Sequence edits in a minibinder against an Lrp/AsnC ligand binding domain-containing protein

Target, an Lrp/AsnC ligand binding domain-containing protein from Rhodobacterales: MSTCVFIQIRCKPGTTYRVAEEIALRELHSELYSTSGDFDLLMKVYIPGGEDVGKYINDRLLDIDGIERSLTTMTYKVF

Starting binder, 70 residues: SQDDEEAKQIFISLLNLAAEGVKDKKIRKILLKKLRIIGEDYEASGDFEGYKKKMAEFRKEVEEVIKAEQ

Co-folded model of the target and the binder:
Amino acid sequence: MSTCVFIQIRCKPGTTYRVAEEIALRELHSELYSTSGDFDLLMKVYIPGGEDVGKYINDRLLDIDGIERSLTTMTYKVF
Amino acid sequence: SQDDEEAKQIFISLLNLAAEGVKDKKIRKILLKKLRIIGEDYEASGDFEGYKKKMAEFRKEVEEVIKAEQ
Repeated sequence: MSTCVFIQIRCKPGTTYRVAEEIALRELHSELYSTSGDFDLLMKVYIPGGEDVGKYINDRLLDIDGIERSLTTMTYKVF
Repeated sequence: SQDDEEAKQIFISLLNLAAEGVKDKKIRKILLKKLRIIGEDYEASGDFEGYKKKMAEFRKEVEEVIKAEQ
């Protein structure tokens, strides 16, 4: 059973293309979008059931050079 | 700038096409690196018209790879 989260990513100046390439190479996302405003990217991620969401993301996303800030929004199953 | 915002939109669209559409991981990695270089060349030059031409060519290359894998 997986949890769906959305992560908004703000990149350091001049790094967005490299950050996006690395996200794709790591196969982290199910969907990736370009966004305007305070954040540069929006990604949709499925997290395996039983995982700590914060740790899962921290372990797989936060060592990418160029990420200045991220915000994770949890979702819950809706029918 | 408006060109910069549009360039980012084009980049992410093609990144998704390659990452989701190309099955061979070695080929996908090569294409994603080529895409990044095109984006970085735009950042260095500011040549948006050249960028769009390179991205149109890149899209065709990715689509040909996807077709060849079918």

The site comprised a target helix bearing Y17, R18, A20, E21, A24 and L25, together with neighbouring strands and loops. On binder helix 1, F11 and L15 lay against the target helix, I12 covered target L32, Y33, S34 and L41, N16 hydrogen-bonded to the backbone of target L32, and K8 formed a salt bridge with target D40. Binder helix 2 ran along the target helix, with R36 paired with target E21, and K25 and R28 with target E27. All structures and binding effects described here were computed, and none was measured. Each candidate was made from, and compared with, the best design so far, called the incumbent.

E43Q, in binder helix 2, was predicted to improve binding. The glutamate had rested against target Y17, and the glutamine kept that contact while also reaching target G14. A neutral amide of similar size may be easier than a carboxylate to bury beside an aromatic ring and a loop backbone. This candidate became the incumbent.

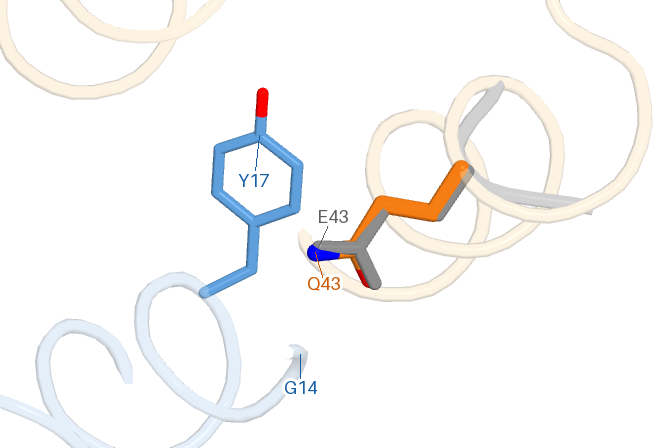
Binder edit E43Q beside target G14 and Y17, with the old side chain in gray, the new one in orange and target residues in blue. Here and below, any dashes link polar atoms that lie close in one sampled model; the discussion ignores those that don't recur across predictions.

With F11Y, K25R and L32K together, predicted affinity fell sharply, and the edits were discarded. The candidate could not be placed reliably on the target, so its contacts were unknown. In the incumbent, binder F11 had met target Y17, binder K25 had paired with target E27, and binder L32 had covered target A24 and L25. A charged lysine on that nonpolar patch was a plausible cause, although no edit was tested alone.

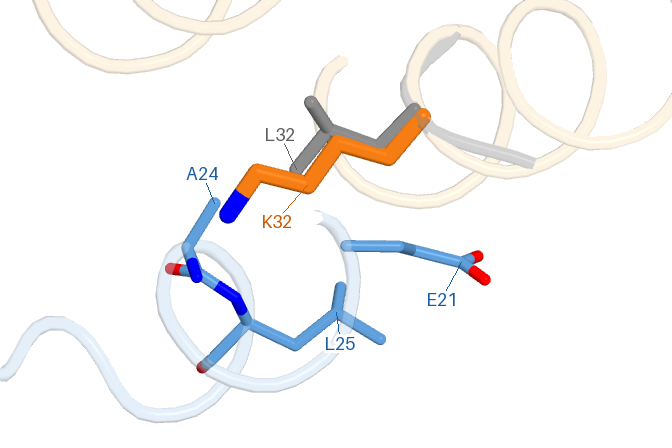
Binder edit L32K, laid onto the earlier design's pose, with target E21, A24 and L25.

The combination of K8R, L32Y and E40G was predicted to impair binding greatly and was not kept. In helix 1, R8 retained the salt bridge to target D40 and gained hydrogen bonds to target S34 and Y17, but lost lysine's bond to the D40 backbone. In helix 2, Y32 still covered target A24 and L25 and extended to E21, whereas G40 gave up the glutamate's salt bridge with target R18. Added contacts thus did not ensure a better design. The bulkier side chains may have fitted poorly, or glycine may have weakened the helix.

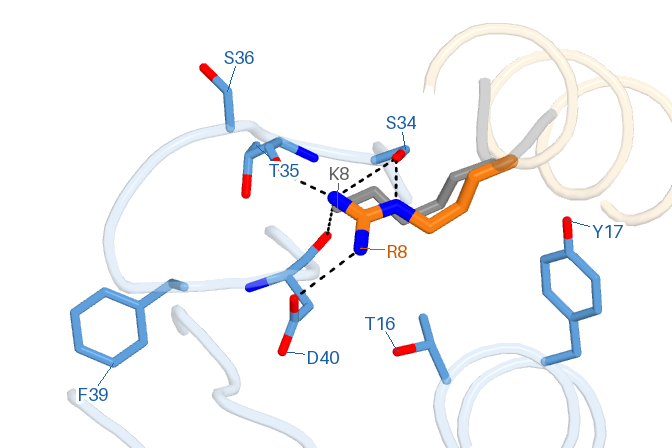
Binder edit K8R among target T16, Y17, S34, T35 and D40.

G39A, in helix 2, left predicted affinity about the same. Alanine settled against target Y17, which glycine had only grazed, and binder Q43 gained a hydrogen bond to the backbone of target G14. These additions were apparently too small to matter alone, and the incumbent was retained.

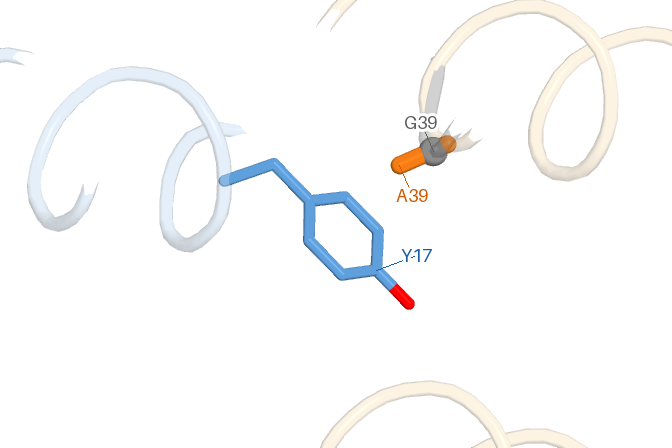
Binder edit G39A beside target Y17.

Predicted affinity fell with E5P, E40D and Y42R, which were not carried forward. In helix 1, P5 lost the glutamate's faint contact with target T35 and S36. In helix 2, the shorter D40 no longer paired with target R18, while R42, like the tyrosine before it, only brushed target Y17. Binder D3 gained a hydrogen bond to that same target residue. The lost pairing, a proline near the start of a helix or the removal of an aromatic side chain could each have contributed.

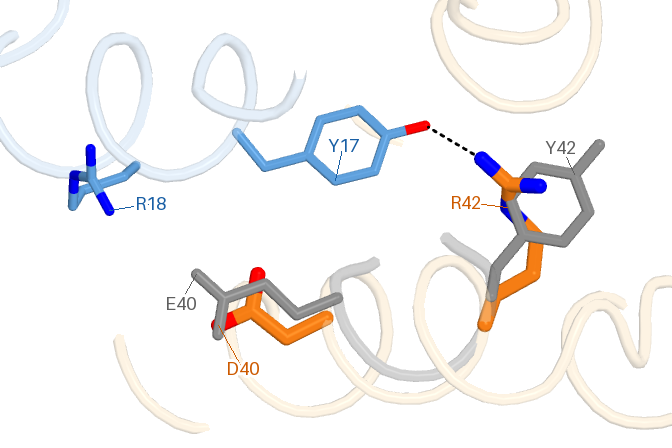
Binder edits E40D and Y42R with target Y17 and R18.

K33H, in helix 2, made no appreciable difference to predicted binding and was set aside. Both side chains made only marginal contact with target E21. The salt bridge between binder E40 and target R18 disappeared in this candidate, suggesting that its loss alone did not explain the earlier declines.

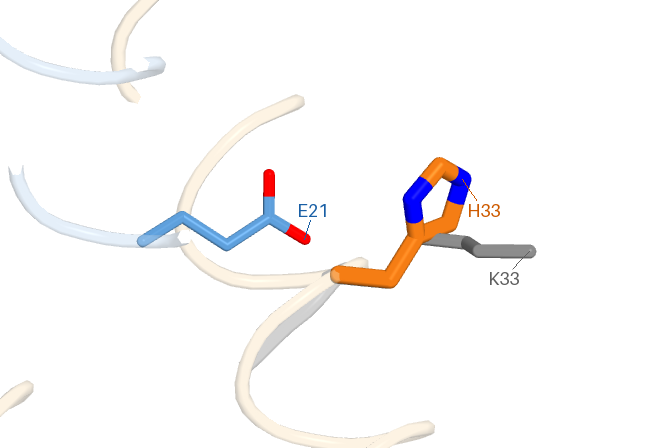
Binder edit K33H near target E21.

G39A, Y51F and K52M together were predicted to improve binding, and all three entered the incumbent. Binder A39 again lay against target Y17, and binder Q43 again bonded to the backbone of target G14. In helix 3, F51 lost the tyrosine's glancing contact with target Y17, and position 52 had no lasting target contact before or after. Because G39A alone had been neutral, the helix 3 edits appeared to contribute, alone or in concert with it. The contacts did not explain how, though more hydrophobic side chains might have steadied the binder's own fold.

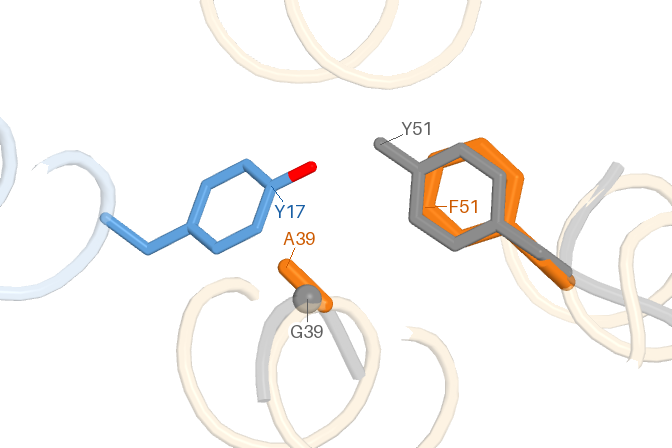
Binder edits G39A and Y51F with target Y17.

F11A, L15G and Q43N caused a large fall in predicted affinity and were rejected. No dependable bound arrangement emerged. The edits removed the ring that had met target Y17, deleted the leucine side chain over target A20 and A24, and shortened the amide that had reached target G14. Loss of nonpolar surface from helix 1 was a likely cause, but the individual effects could not be separated.

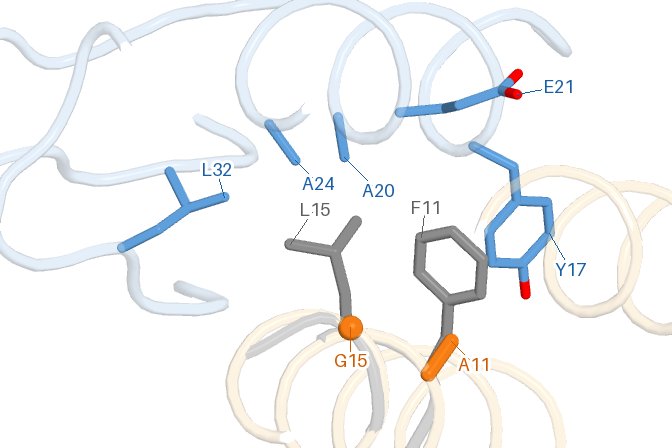
Binder edits L15G and F11A, laid onto the earlier design's pose, with target Y17, A20, E21, A24 and L32.

Predicted affinity rose with E20K, in helix 1. The glutamate had scarcely reached target S30, whereas the lysine lay along target H29 and S30 and hydrogen-bonded to the H29 backbone. Binder N16 also gained a hydrogen bond to target H29. Lysine can donate a hydrogen bond to a backbone carbonyl, as a charged glutamate cannot, and its long aliphatic stem probably helped it fit this edge of the site. The edit was carried forward.

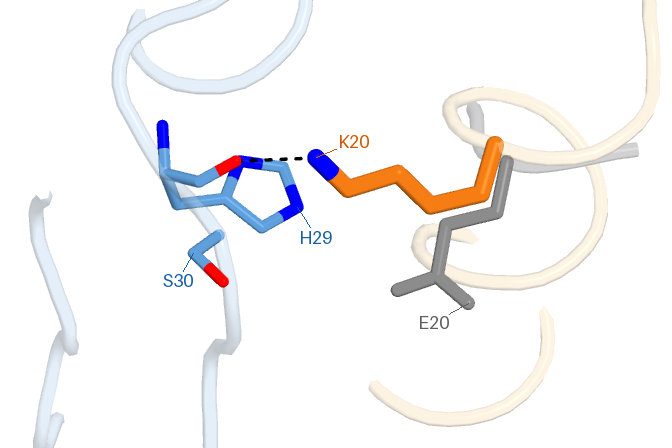
Binder edit E20K beside target H29 and S30.

K29R, in helix 2, was predicted to leave binding essentially unchanged and was not adopted. Both residues leaned on target L25, a contact that the aliphatic stem of either could presumably supply.

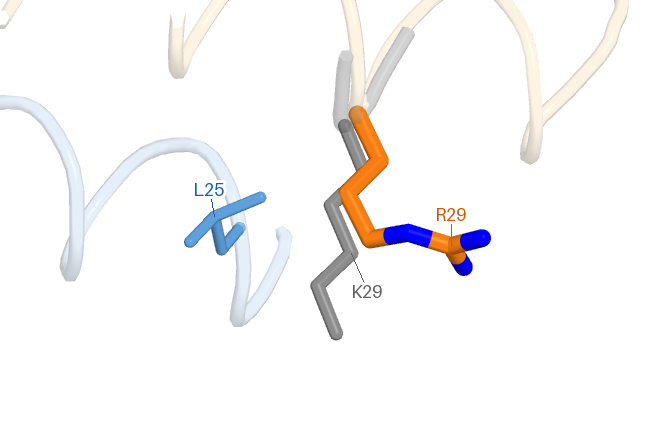
Binder edit K29R beside target L25.

L15P was predicted to impair binding severely, so leucine was retained. Binder L15 had covered target A20 and A24, small residues that leave room for a large nonpolar partner, and the proline candidate could not be positioned with any certainty. Proline lacks both leucine's reach and the backbone NH used in helical hydrogen bonding, so it probably disturbed helix 1 as well as the contact.

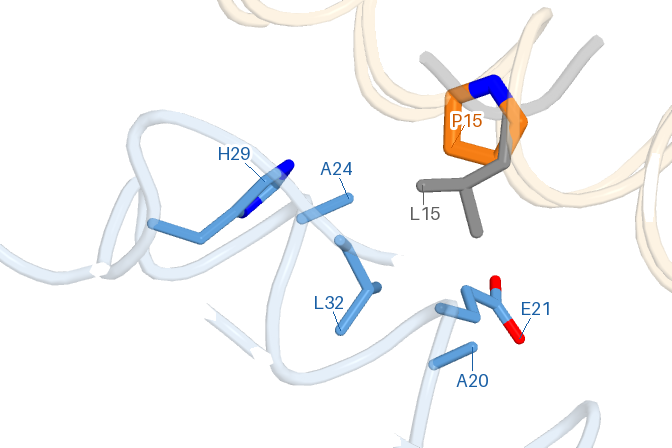
Binder edit L15P with target A20, E21, A24, H29 and L32.

With A44G, in helix 2, predicted affinity stayed about level, and the incumbent stood. Neither residue made a persistent contact with the target, which probably accounted for the tolerance.

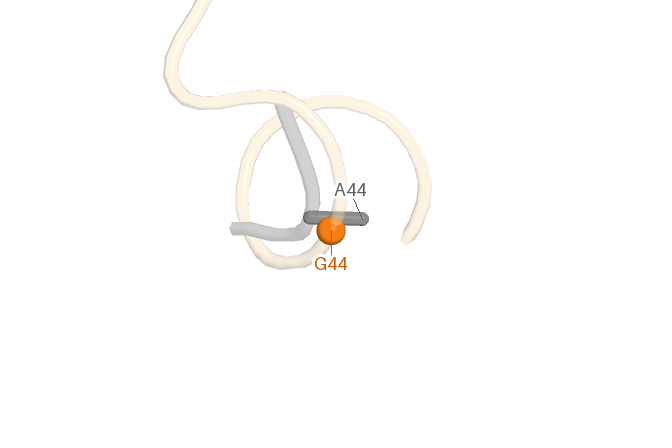
Binder edit A44G, with no target residue close enough to be drawn.

K25N, in helix 2, had little effect on predicted binding and was not kept. The lysine's salt bridge with target E27 gave way to a tenuous contact from the shorter, neutral asparagine. Binder R28 also paired with target E27 and may have made the lysine dispensable.

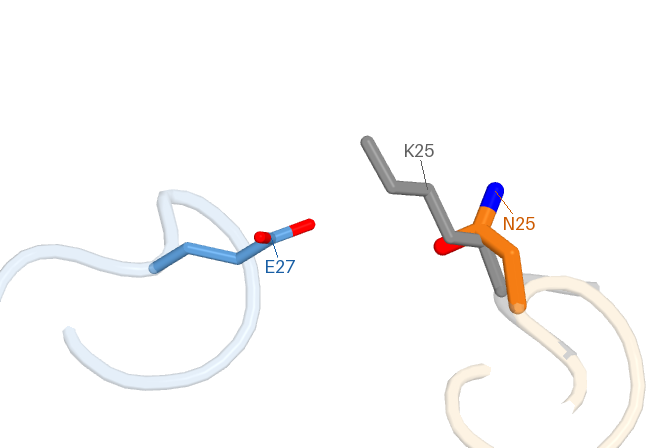
Binder edit K25N near target E27.

A7M, K8R and K20R, all in helix 1, lowered predicted affinity greatly and were discarded. M7, like alanine, only skimmed target Y17. R8 kept the salt bridge and backbone bond to target D40 and engaged target Y17 and S34, but lost contact with target T16 and the bond to the T35 backbone. R20 exchanged lysine's contacts with target H29 for a bond to the backbone of target S30. Elsewhere, binder F11 reached target A20, and binder Q43 lost its bond to target G14. The broad guanidinium groups may have fitted poorly where compact ammonium groups had bonded to backbone, although neither arginine was tested alone.

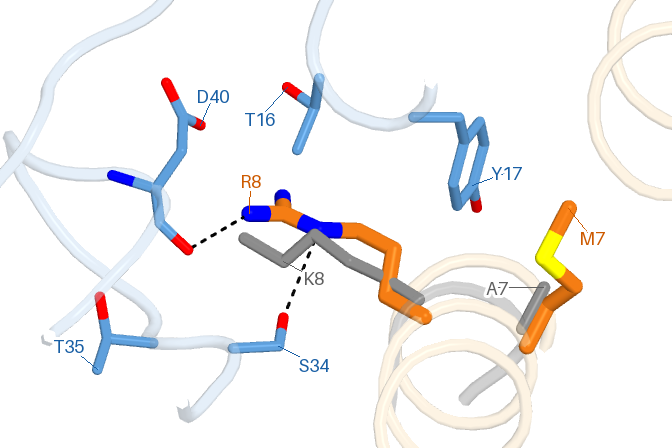
Binder edits K8R and A7M with target T16, Y17, S34, T35 and D40.

The candidate carrying E6M, K33H and R59K was predicted to bind about as well as the incumbent and did not replace it. Position 6 in helix 1 and position 59 in helix 3 had no sustained target contact in either form, and position 33 remained at the fringe of target E21. The result was consistent with all three being peripheral.

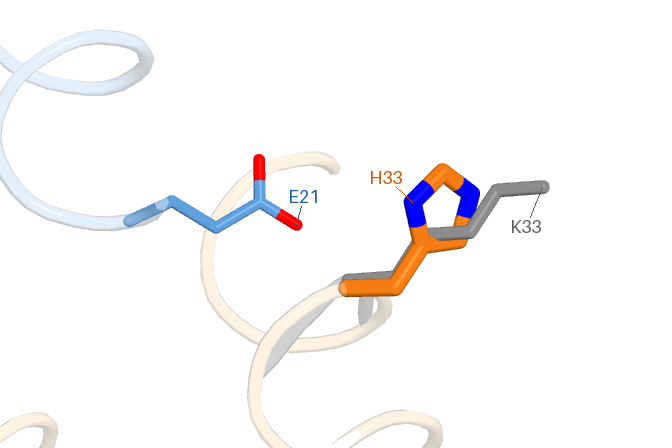
Binder edit K33H and target E21.

Predicted affinity fell steeply with A7M, K20T and K33H, and the incumbent was retained. M7 again made only slight contact with target Y17, and H33 now lay against target E21 and hydrogen-bonded to it. The short T20 lost lysine's contacts with target H29 and S30. Given the earlier gain from E20K and the neutrality of K33H alone, K20T was a reasonable suspect. However, both candidates containing A7M had fared badly, so that edit could not be excluded.

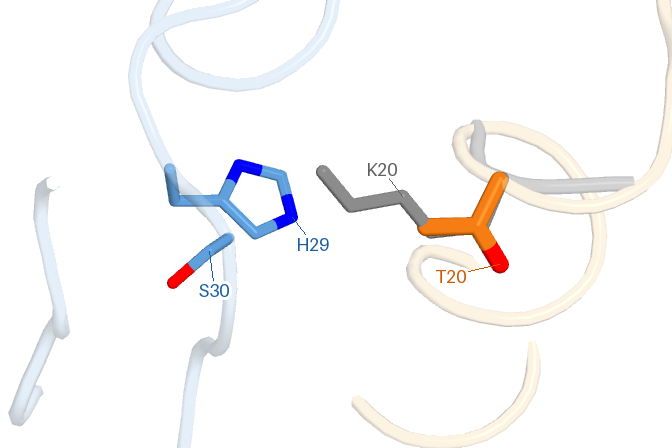
Binder edit K20T with target H29 and S30.

The best design overall carried E20K, G39A, E43Q, Y51F and K52M. It was predicted to bind far better than the starting design, and its interface was modelled with confidence.

Final binder: SQDDEEAKQIFISLLNLAAKGVKDKKIRKILLKKLRIIAEDYQASGDFEGFMKKMAEFRKEVEEVIKAEQ

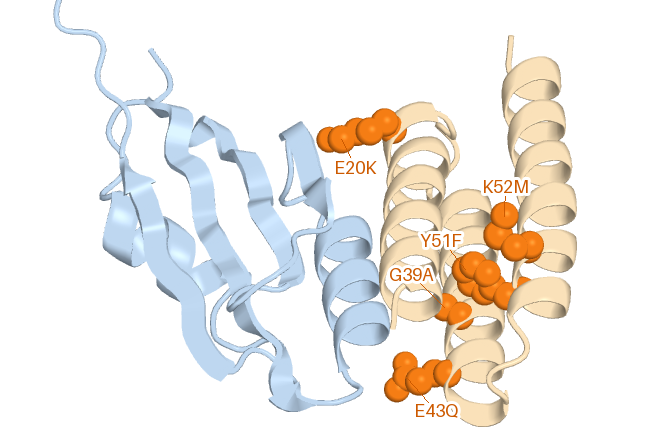
The final complex, with the target in pale blue, the binder in pale orange and side chains that differ from the start as orange spheres.

The predictions favored a binder whose helix 1 offered a nonpolar centre: F11 against target Y17, I12 on the target strands and L15 over target A20 and A24. Around it, hydrogen bonds reached the target backbone, from binder K8 to T35 and D40, from binder N16 to L32, and from binder K20 to H29. Lysine was the preferred residue at positions 8 and 20, with direct evidence from a single edit only at 20. On helix 2, the favored design placed leucine at 32 over target A24 and L25, and alanine at 39 and a neutral glutamine at 43 beside target Y17. Binder R28, R36 and E40 paired with target E27, E21 and R18, respectively. Binder I12, N16, R28 and R36 were never edited, so their roles rested on modelled contacts alone.

Nonpolar residues at binder positions 51 and 52 were favored in combination with A39, while positions 6, 25, 29, 33, 44 and 59 tolerated the edits tried. The predictions argued most directly against proline at 15. On the weaker evidence of combined edits, they also disfavored stripping the side chains at 11 and 15, placing lysine or tyrosine at 32, shortening E40, and replacing the lysines at 8 and 20.